# Tracing mutations in an antibody Fv modelled against an archaeal Lrp/AsnC regulator

The starting design was an antibody Fv, its VH and VL each numbered sequentially, set against an archaeal Lrp/AsnC family transcriptional regulator. All structures and binding verdicts here came from computation, not from experiments.

Target: MNAKDIRVYMLVELQPGKERQFAEEILSRGLILDSKVERLDFVHGSYDFIIILHGTMNDVDRRIIEIRKSLYVRKTETLICFEMFTWDEFFKRVHEERENT

Starting design: VH: QVQLVQSGAEVKKPGASVKVSCKASGYTFTNYLMHWVRQAPGQRPEWMGWIQPEDDRTKYSQKFQDRVNLTRDTSASTVFMELINLRFEDTAIYYCIRGPYFDPWGQGTLVTVSS VL: EIVLTQSPLSLPVTLGQPASISCRSSQDIPQNMFLNFFNWFQQRPGQSPRRLIYKVSKRSSGVPDRFSGSGSGTDFTLRISRVEAEDIGVYYCMQGEKFIATFGQGTRLEIK

The two are predicted to dock like this:
């Protein structure tokens, strides 16, 4: 039960002008190059990067901590996801209910 | 100066194993991935895998994943590549290389597999 | 798997003349402001490979400015503006998308 996978959106704000240095750091340390990092986007706005993490709570938390160690990171926000709806899951439930009738 | 120094040449029989060491100096060992590549005579270099010395994470080429093991000793700034169940086709020069932009390369370690 | 195909495989050149080596990828190599893992290496006879160019066009420290790299998408080129005797060797392109490295076949540069 406690080892169930979670999805996290990690919003990363960098020190001004440090986008390239941050990217080089996380690449050289391989922080984004395993199955726990689902996606990395460079974004415009209040934040500079969005990192989508998927794995156990422990694995995700460890990766977040390692990213926060960067001298280029000004702040982060961690959004833990709880799935509310997917069409696939909704469709499966409707099908299973009809089968049990 | 950034330097990768590998252990010396090895001669092995088929079915044996080999363990090549690579000692790093001149940079923060745990801040960089270490790749391993081999080059058989007259062939292009072939990627085998990488290790992150900080946390021991690894990734292996599908071709080698059942036979290669990468480890490290952070106190000695050294990575190790072990290749088991050696075949004649494993005769090659084996290189360690600092990632992600493949600079520098170690001097290479010749592994010869012969009966 | 991304396959890199170099052309030509053998390149005889007269000293002082330009040389050009092409490398074609089986898939687009992603290029954005941060992530670019396309490199060129030189391997002199009896030596380990040496990085010449990284991030498509950036020269490594100590590499003469007669070497240049260019390209995008699937097509990449290494150019030597004036070939010198010490340029003899084999040249490899390499890509490291998702840190899985693949190399071209190599181009042997020889002086006529």

The Fv straddled a target helix and the loop after it. VL F34 lay against target E19, R20, A23, F42 and F49, while VL L35, F37 and F99 and VH P100 surrounded target L27. Target E24 accepted a hydrogen bond from VH Y101 and formed a salt bridge with VL K55. Further along, VH N31 and L33 hydrogen-bonded through their backbones to target S28, VH Q52 and R57 reached the backbone around target R29, and VH E54 paired with that arginine's charge.

This design was the first template, the best-so-far sequence on which each step was built and against which it was judged.

## Step 1

VH Y32->H/P100->E with VL F34->L was predicted to diminish binding sharply. The variant could not be placed reliably, so any explanation is inference. Leucine offered less surface than the VL F34 ring, and glutamate put a charge where VH P100 had touched target L27 and S28.

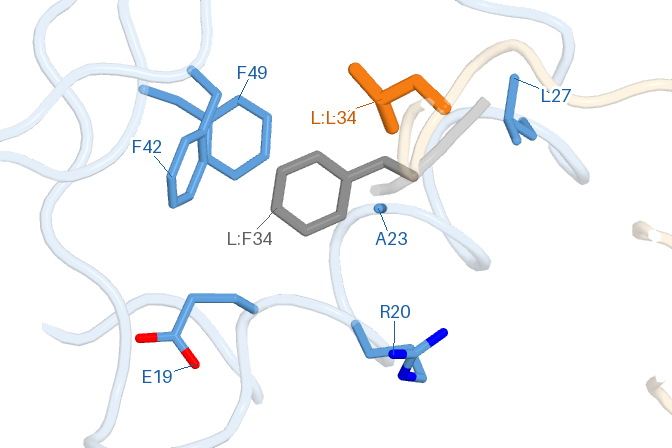
VL F34->L beside target R20, A23, F42 and F49, with the old side chain gray, the new one orange and the target's residues blue. The close-ups each come from a single predicted structure, whose polar contacts are dashed; some don't hold up in repeat predictions, and the text doesn't count them.

## Step 2

VH N31->W/P100->Y with VL F34->D ranked far worse, and its pose was uncertain. Aspartate was probably a poor partner for target F42 and F49, and two large rings may have crowded target S28.

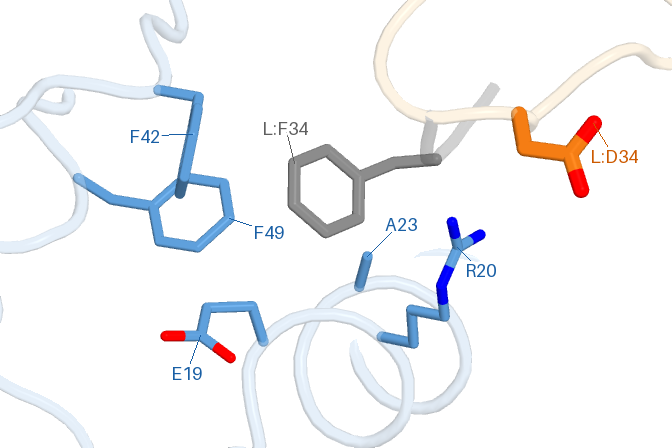
VL F34->D, overlaid on the template's pose, near target R20, F42 and F49.

## Step 3

VH Q52->E/R57->Y with VL M33->I was expected to reduce affinity. No dependable pose emerged. Both VH residues had hydrogen-bonded to the backbone of target R29, and glutamate cannot normally donate such a bond. VL M33 had rested on target F42.

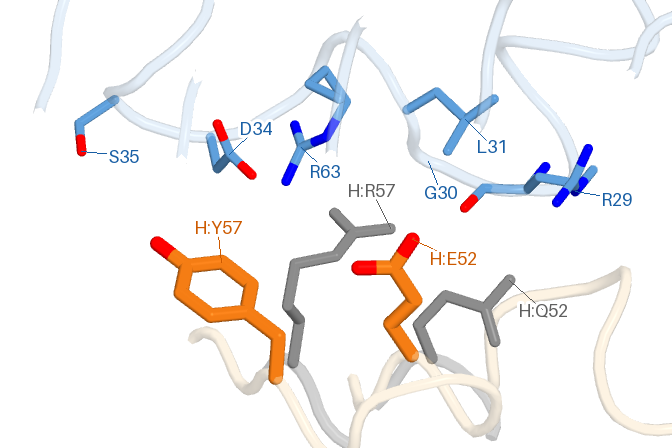
VH Q52->E/R57->Y, overlaid on the template's pose, near target R29, G30 and R63.

## Step 4

A large drop in predicted binding followed VH N31->S/E54->G/R57->Y. The model left the orientation unsettled, but glycine could not have kept the salt bridge from VH E54 to target R29.

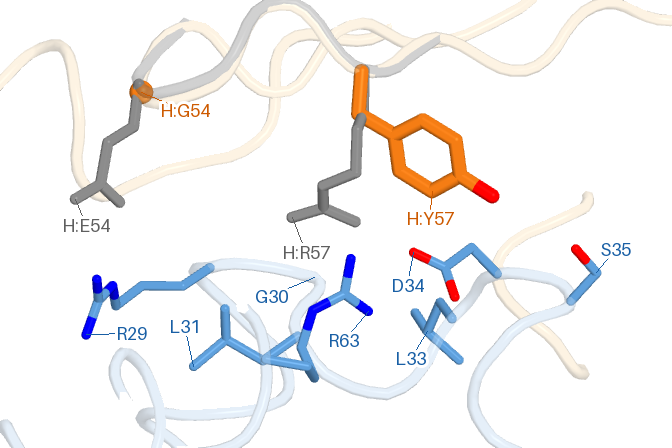
VH E54->G/R57->Y, overlaid on the template's pose, near target R29, G30 and R63.

## Step 5

VH N31->G/R57->L with VL F99->W ranked much worse, without a trustworthy pose. Leucine could not replace the arginine's hydrogen bonds, and tryptophan may have fitted poorly where VL F99 had met target L27 and L33.

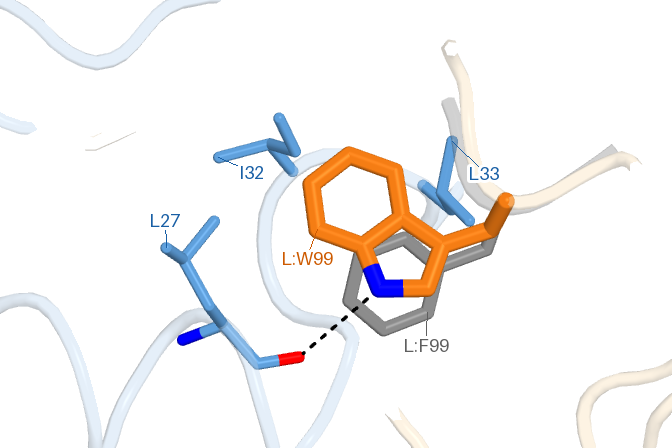
VL F99->W beside target L27, I32 and L33.

## Step 6

VH L33->S/W50->V/R57->E was predicted to diminish binding. Its placement was doubtful. VH L33 had covered target R29 and G30, and VH W50 had grazed target L33, so the smaller replacements may have left that loop less supported.

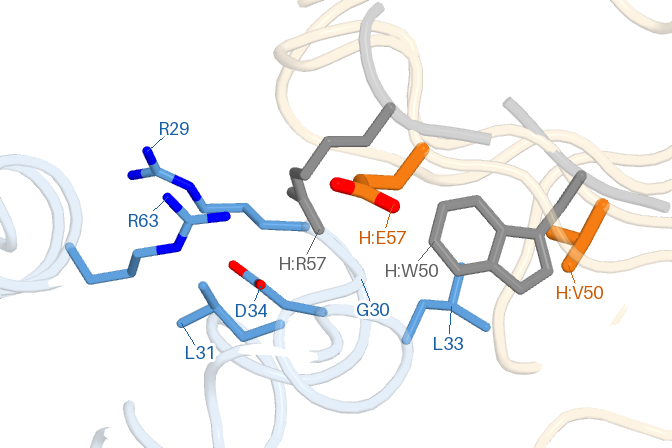
VH W50->V/R57->E near target R29, G30, L33 and R63.

## Step 7

VH Y32->K/L33->Y/R57->N ranked worse. All three original residues had met the stretch from target S28 to G30, but with no firm pose the cause remained unclear.

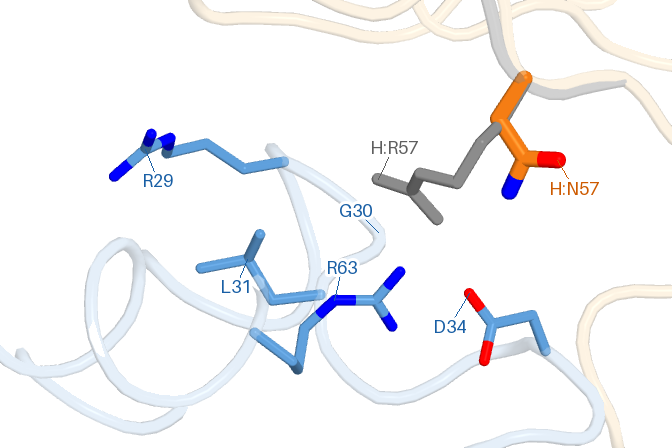
VH R57->N, overlaid on the template's pose, near target R29, G30 and R63.

## Step 8

VH W50->Y/P100->F with VL F99->L was expected to reduce affinity greatly. The complex was too uncertain to read. Losing the compact, rigid VH P100 may have reshaped CDR-H3 against target L27 and S28.

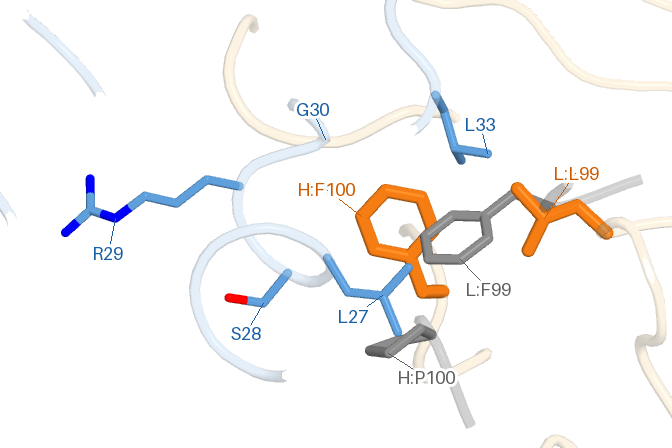
VH P100->F and VL F99->L around target L27, S28 and L33.

## Step 9

With VH L33->V/R57->Q/Y101->W, predicted binding fell steeply, and no convincing pose was found. Tryptophan lacks the hydroxyl with which VH Y101 could bond to target E24, one plausible cost among several.

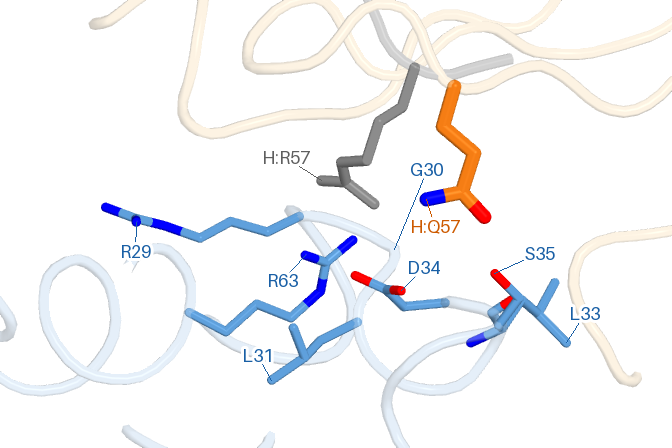
VH R57->Q near target R29, G30 and R63.

## Step 10

VH Y32->H with VL P30->Y/L35->F was predicted to boost binding, and the variant became the template. VH H32 still touched target S28, and VL position 30 made no lasting contact before or after. The clearest change came at VL position 35: leucine had reached only target L27, whereas phenylalanine also met A23, I32 and L40. Covering this hydrophobic patch was the likeliest benefit, though the mutation was not tested alone.

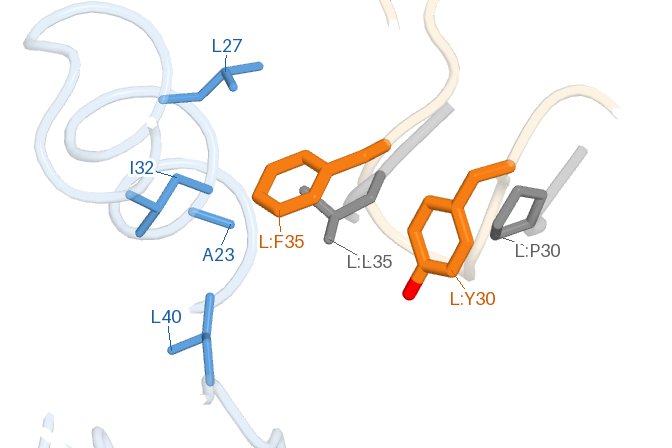
VL P30->Y/L35->F with target A23, L27, I32 and L40.

## Step 11

VH P100->S with VL F34->I/F35->Y ranked far below the new template. Its pose was unreliable, and three hydrophobic contacts had changed together, so none could be singled out. The VL F34 ring, however, had covered a broad target surface that isoleucine was unlikely to match.

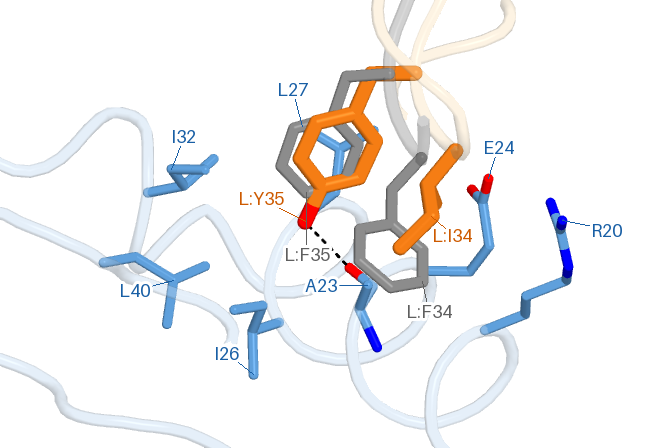
VL F34->I/F35->Y near target R20, A23, L27, I32 and L40.

## Step 12

VH E54->D with VL F34->D/F99->Y was expected to reduce affinity substantially. VL D34 gained a salt bridge to target R20 but gave up the ring's packing, and VL M33 lost its hold on target R20 and F42. The shorter VH D54 kept target R29 but lost K69, which the template's glutamate had also reached. VL Y99 added a hydrogen bond to the backbone of target L27. The new polar contacts apparently could not repay the losses.

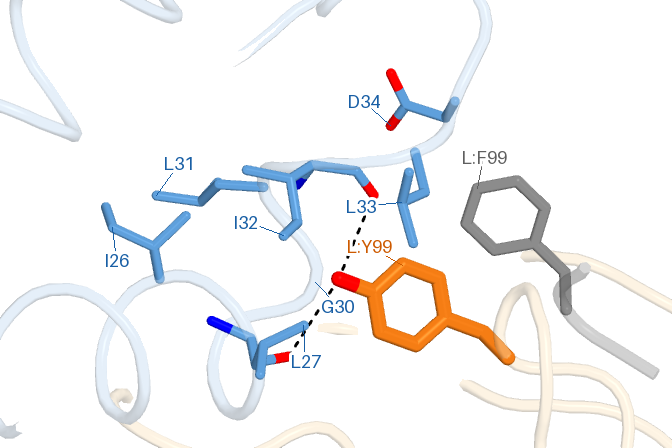
VL F99->Y beside target L27, G30 and L33.

## Step 13

VH N31->R/E54->D with VL F35->L ranked worse. VH R31 paired with target E25 but sat near the like-charged target R29. VH D54 lost both salt bridges while remaining close to target E66, and VL L35 only brushed target L27. Poorer charge pairing and thinner packing probably both contributed.

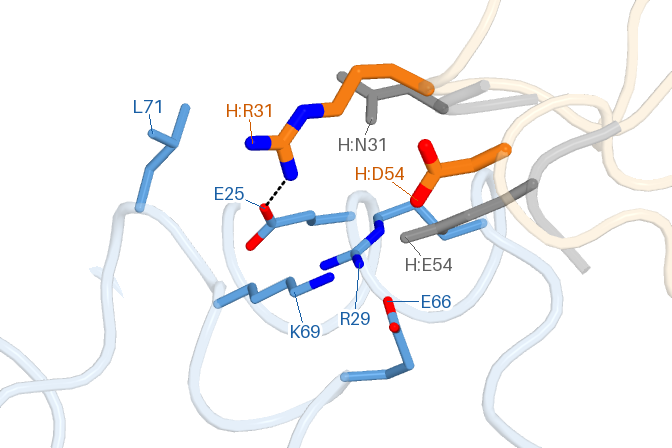
VH N31->R/E54->D among target E25, R29, E66 and K69.

## Step 14

VH R57->M/Y101->G with VL F99->Y was predicted to diminish binding severely. The geometry stayed unresolved, but glycine left no side chain to reproduce the contacts of VH Y101 with target E24 and L27.

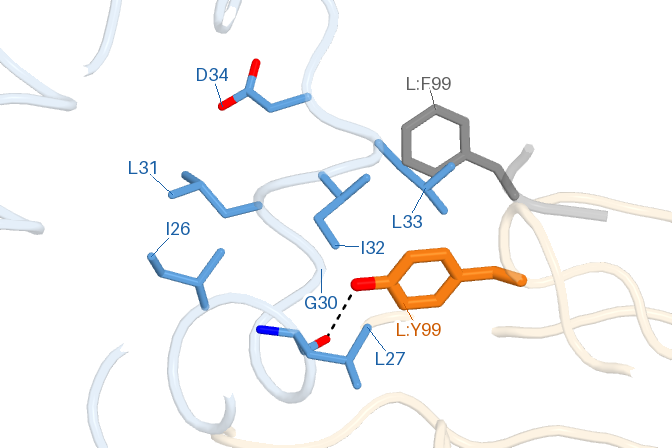
VL F99->Y near target L27, G30, I32 and L33.

## Step 15

Affinity was expected to fall with VH P100->E and VL K55->R/F99->L. Each replacement kept the old contacts, and VL L99 added target L27. Elsewhere, despite new hydrogen bonds to target R20 and R29, VH Y101 let go of target E24 and VH E54 lost target K69. The cost thus seemed to fall on neighbouring residues.

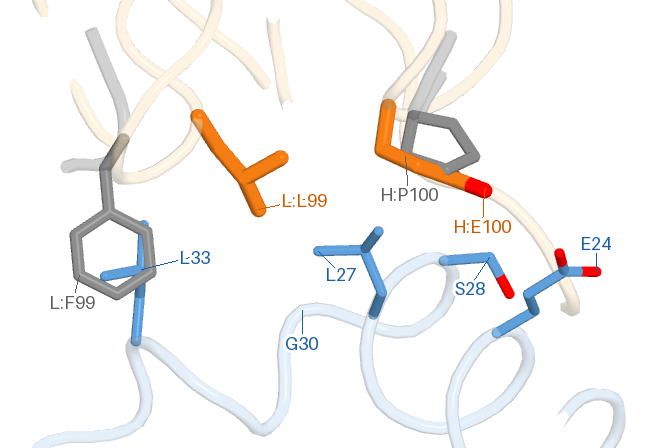
VH P100->E and VL F99->L near target E24, L27, S28 and L33, with the old binder overlaid on the new pose.

## Step 16

VH R57->T with VL F35->L/F99->G ranked worse. VH T57 lost the arginine's bonds to the backbone of target R29 and G30 and its salt bridge to target D34. VL G99 scarcely reached target L33, and VL L35 retained only target L27. A new bond from VH K59 to the backbone of target L33 apparently did not compensate.

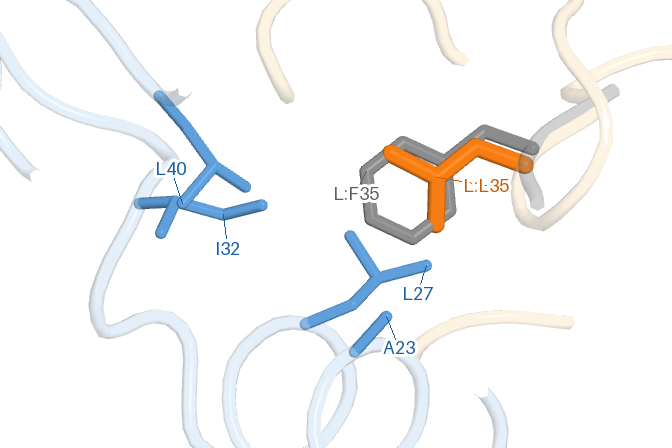
VL F35->L beside target A23, L27, I32 and L40.

## Step 17

VH Q52->R/R57->S with VL F99->G was expected to enhance affinity, and all three mutations were carried forward. VH R52 kept the bond to the backbone of target R29, despite their like charges, and added packing on target G30 and a salt bridge to target E66. VH S57 made no steady contact, which also ended the close approach of VH R57 to the positive target R63. VL G99 contributed little contact, and VH E54 lost target K69.

Step 16 had also shortened VH R57 and VL F99, so the difference plausibly lay in gaining VH R52 and keeping VL F35.

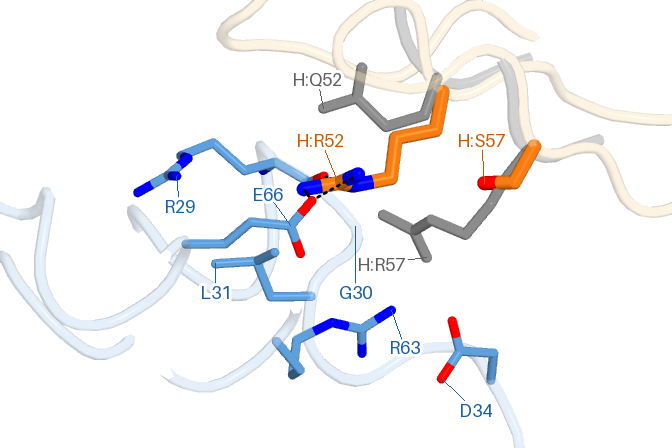
VH Q52->R/R57->S near target R29, G30, R63 and E66.

## Step 18

VH L33->I/D55->E with VL F35->Y ranked better and replaced the template. VL Y35 packed on target A23, L27, I32 and L40, and added a hydrogen bond to the backbone of A23. VH I33 kept the backbone bond to target S28 but left G30, and VH E55 stayed near the like-charged target E66. VH W50 now rested on target L33, while VH N31 and H32 lost target S28.

The tyrosine offered the most evident gain, though it was not isolated. Its presence in step 11 suggests that the accompanying mutations caused that setback.

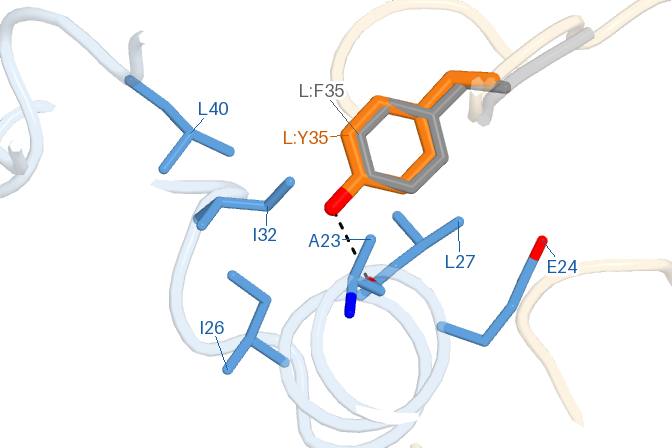
VL F35->Y beside target A23, L27, I32 and L40.

## The resulting design and what the target favors

The step 18 variant was the best overall, ranking far better than the start with a confidently predicted interface. It carried VH Y32->H/L33->I/Q52->R/D55->E/R57->S and VL P30->Y/L35->Y/F99->G.

Final design: VH: QVQLVQSGAEVKKPGASVKVSCKASGYTFTNHIMHWVRQAPGQRPEWMGWIRPEEDSTKYSQKFQDRVNLTRDTSASTVFMELINLRFEDTAIYYCIRGPYFDPWGQGTLVTVSS VL: EIVLTQSPLSLPVTLGQPASISCRSSQDIYQNMFYNFFNWFQQRPGQSPRRLIYKVSKRSSGVPDRFSGSGSGTDFTLRISRVEAEDIGVYYCMQGEKGIATFGQGTRLEIK

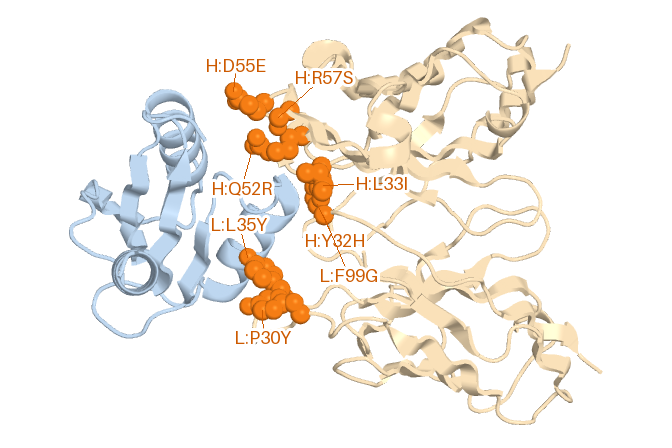
The final complex, with the target pale blue, the binder pale orange and side chains that differ from the start as orange spheres.

Because mutations always came in groups, these preferences are inferences. The predictions favored two aromatic anchors in CDR-L1: VL F34 over target A23, F42 and F49, and a ring at VL position 35 over target A23, L27, I32 and L40, with tyrosine adding a backbone hydrogen bond. VH P100 and VL F37 completed the packing around target L27.

Around that core, the models favored matched polar partners: VH Y101 and VL K55 for target E24, the long acidic VH E54 for target R29, and arginine at VH position 52 for target E66 and the R29 backbone. Leucine or isoleucine at VH position 33 preserved the backbone bond to target S28. VH position 57 and VL position 99 could be small when VH R52 and the aromatic anchors were present.

The changes to avoid were shrinking or charging VL F34, returning VL position 35 to leucine, shortening VH E54, and replacing VH P100 or Y101. Every variant that made one of them was predicted to bind less well than its template.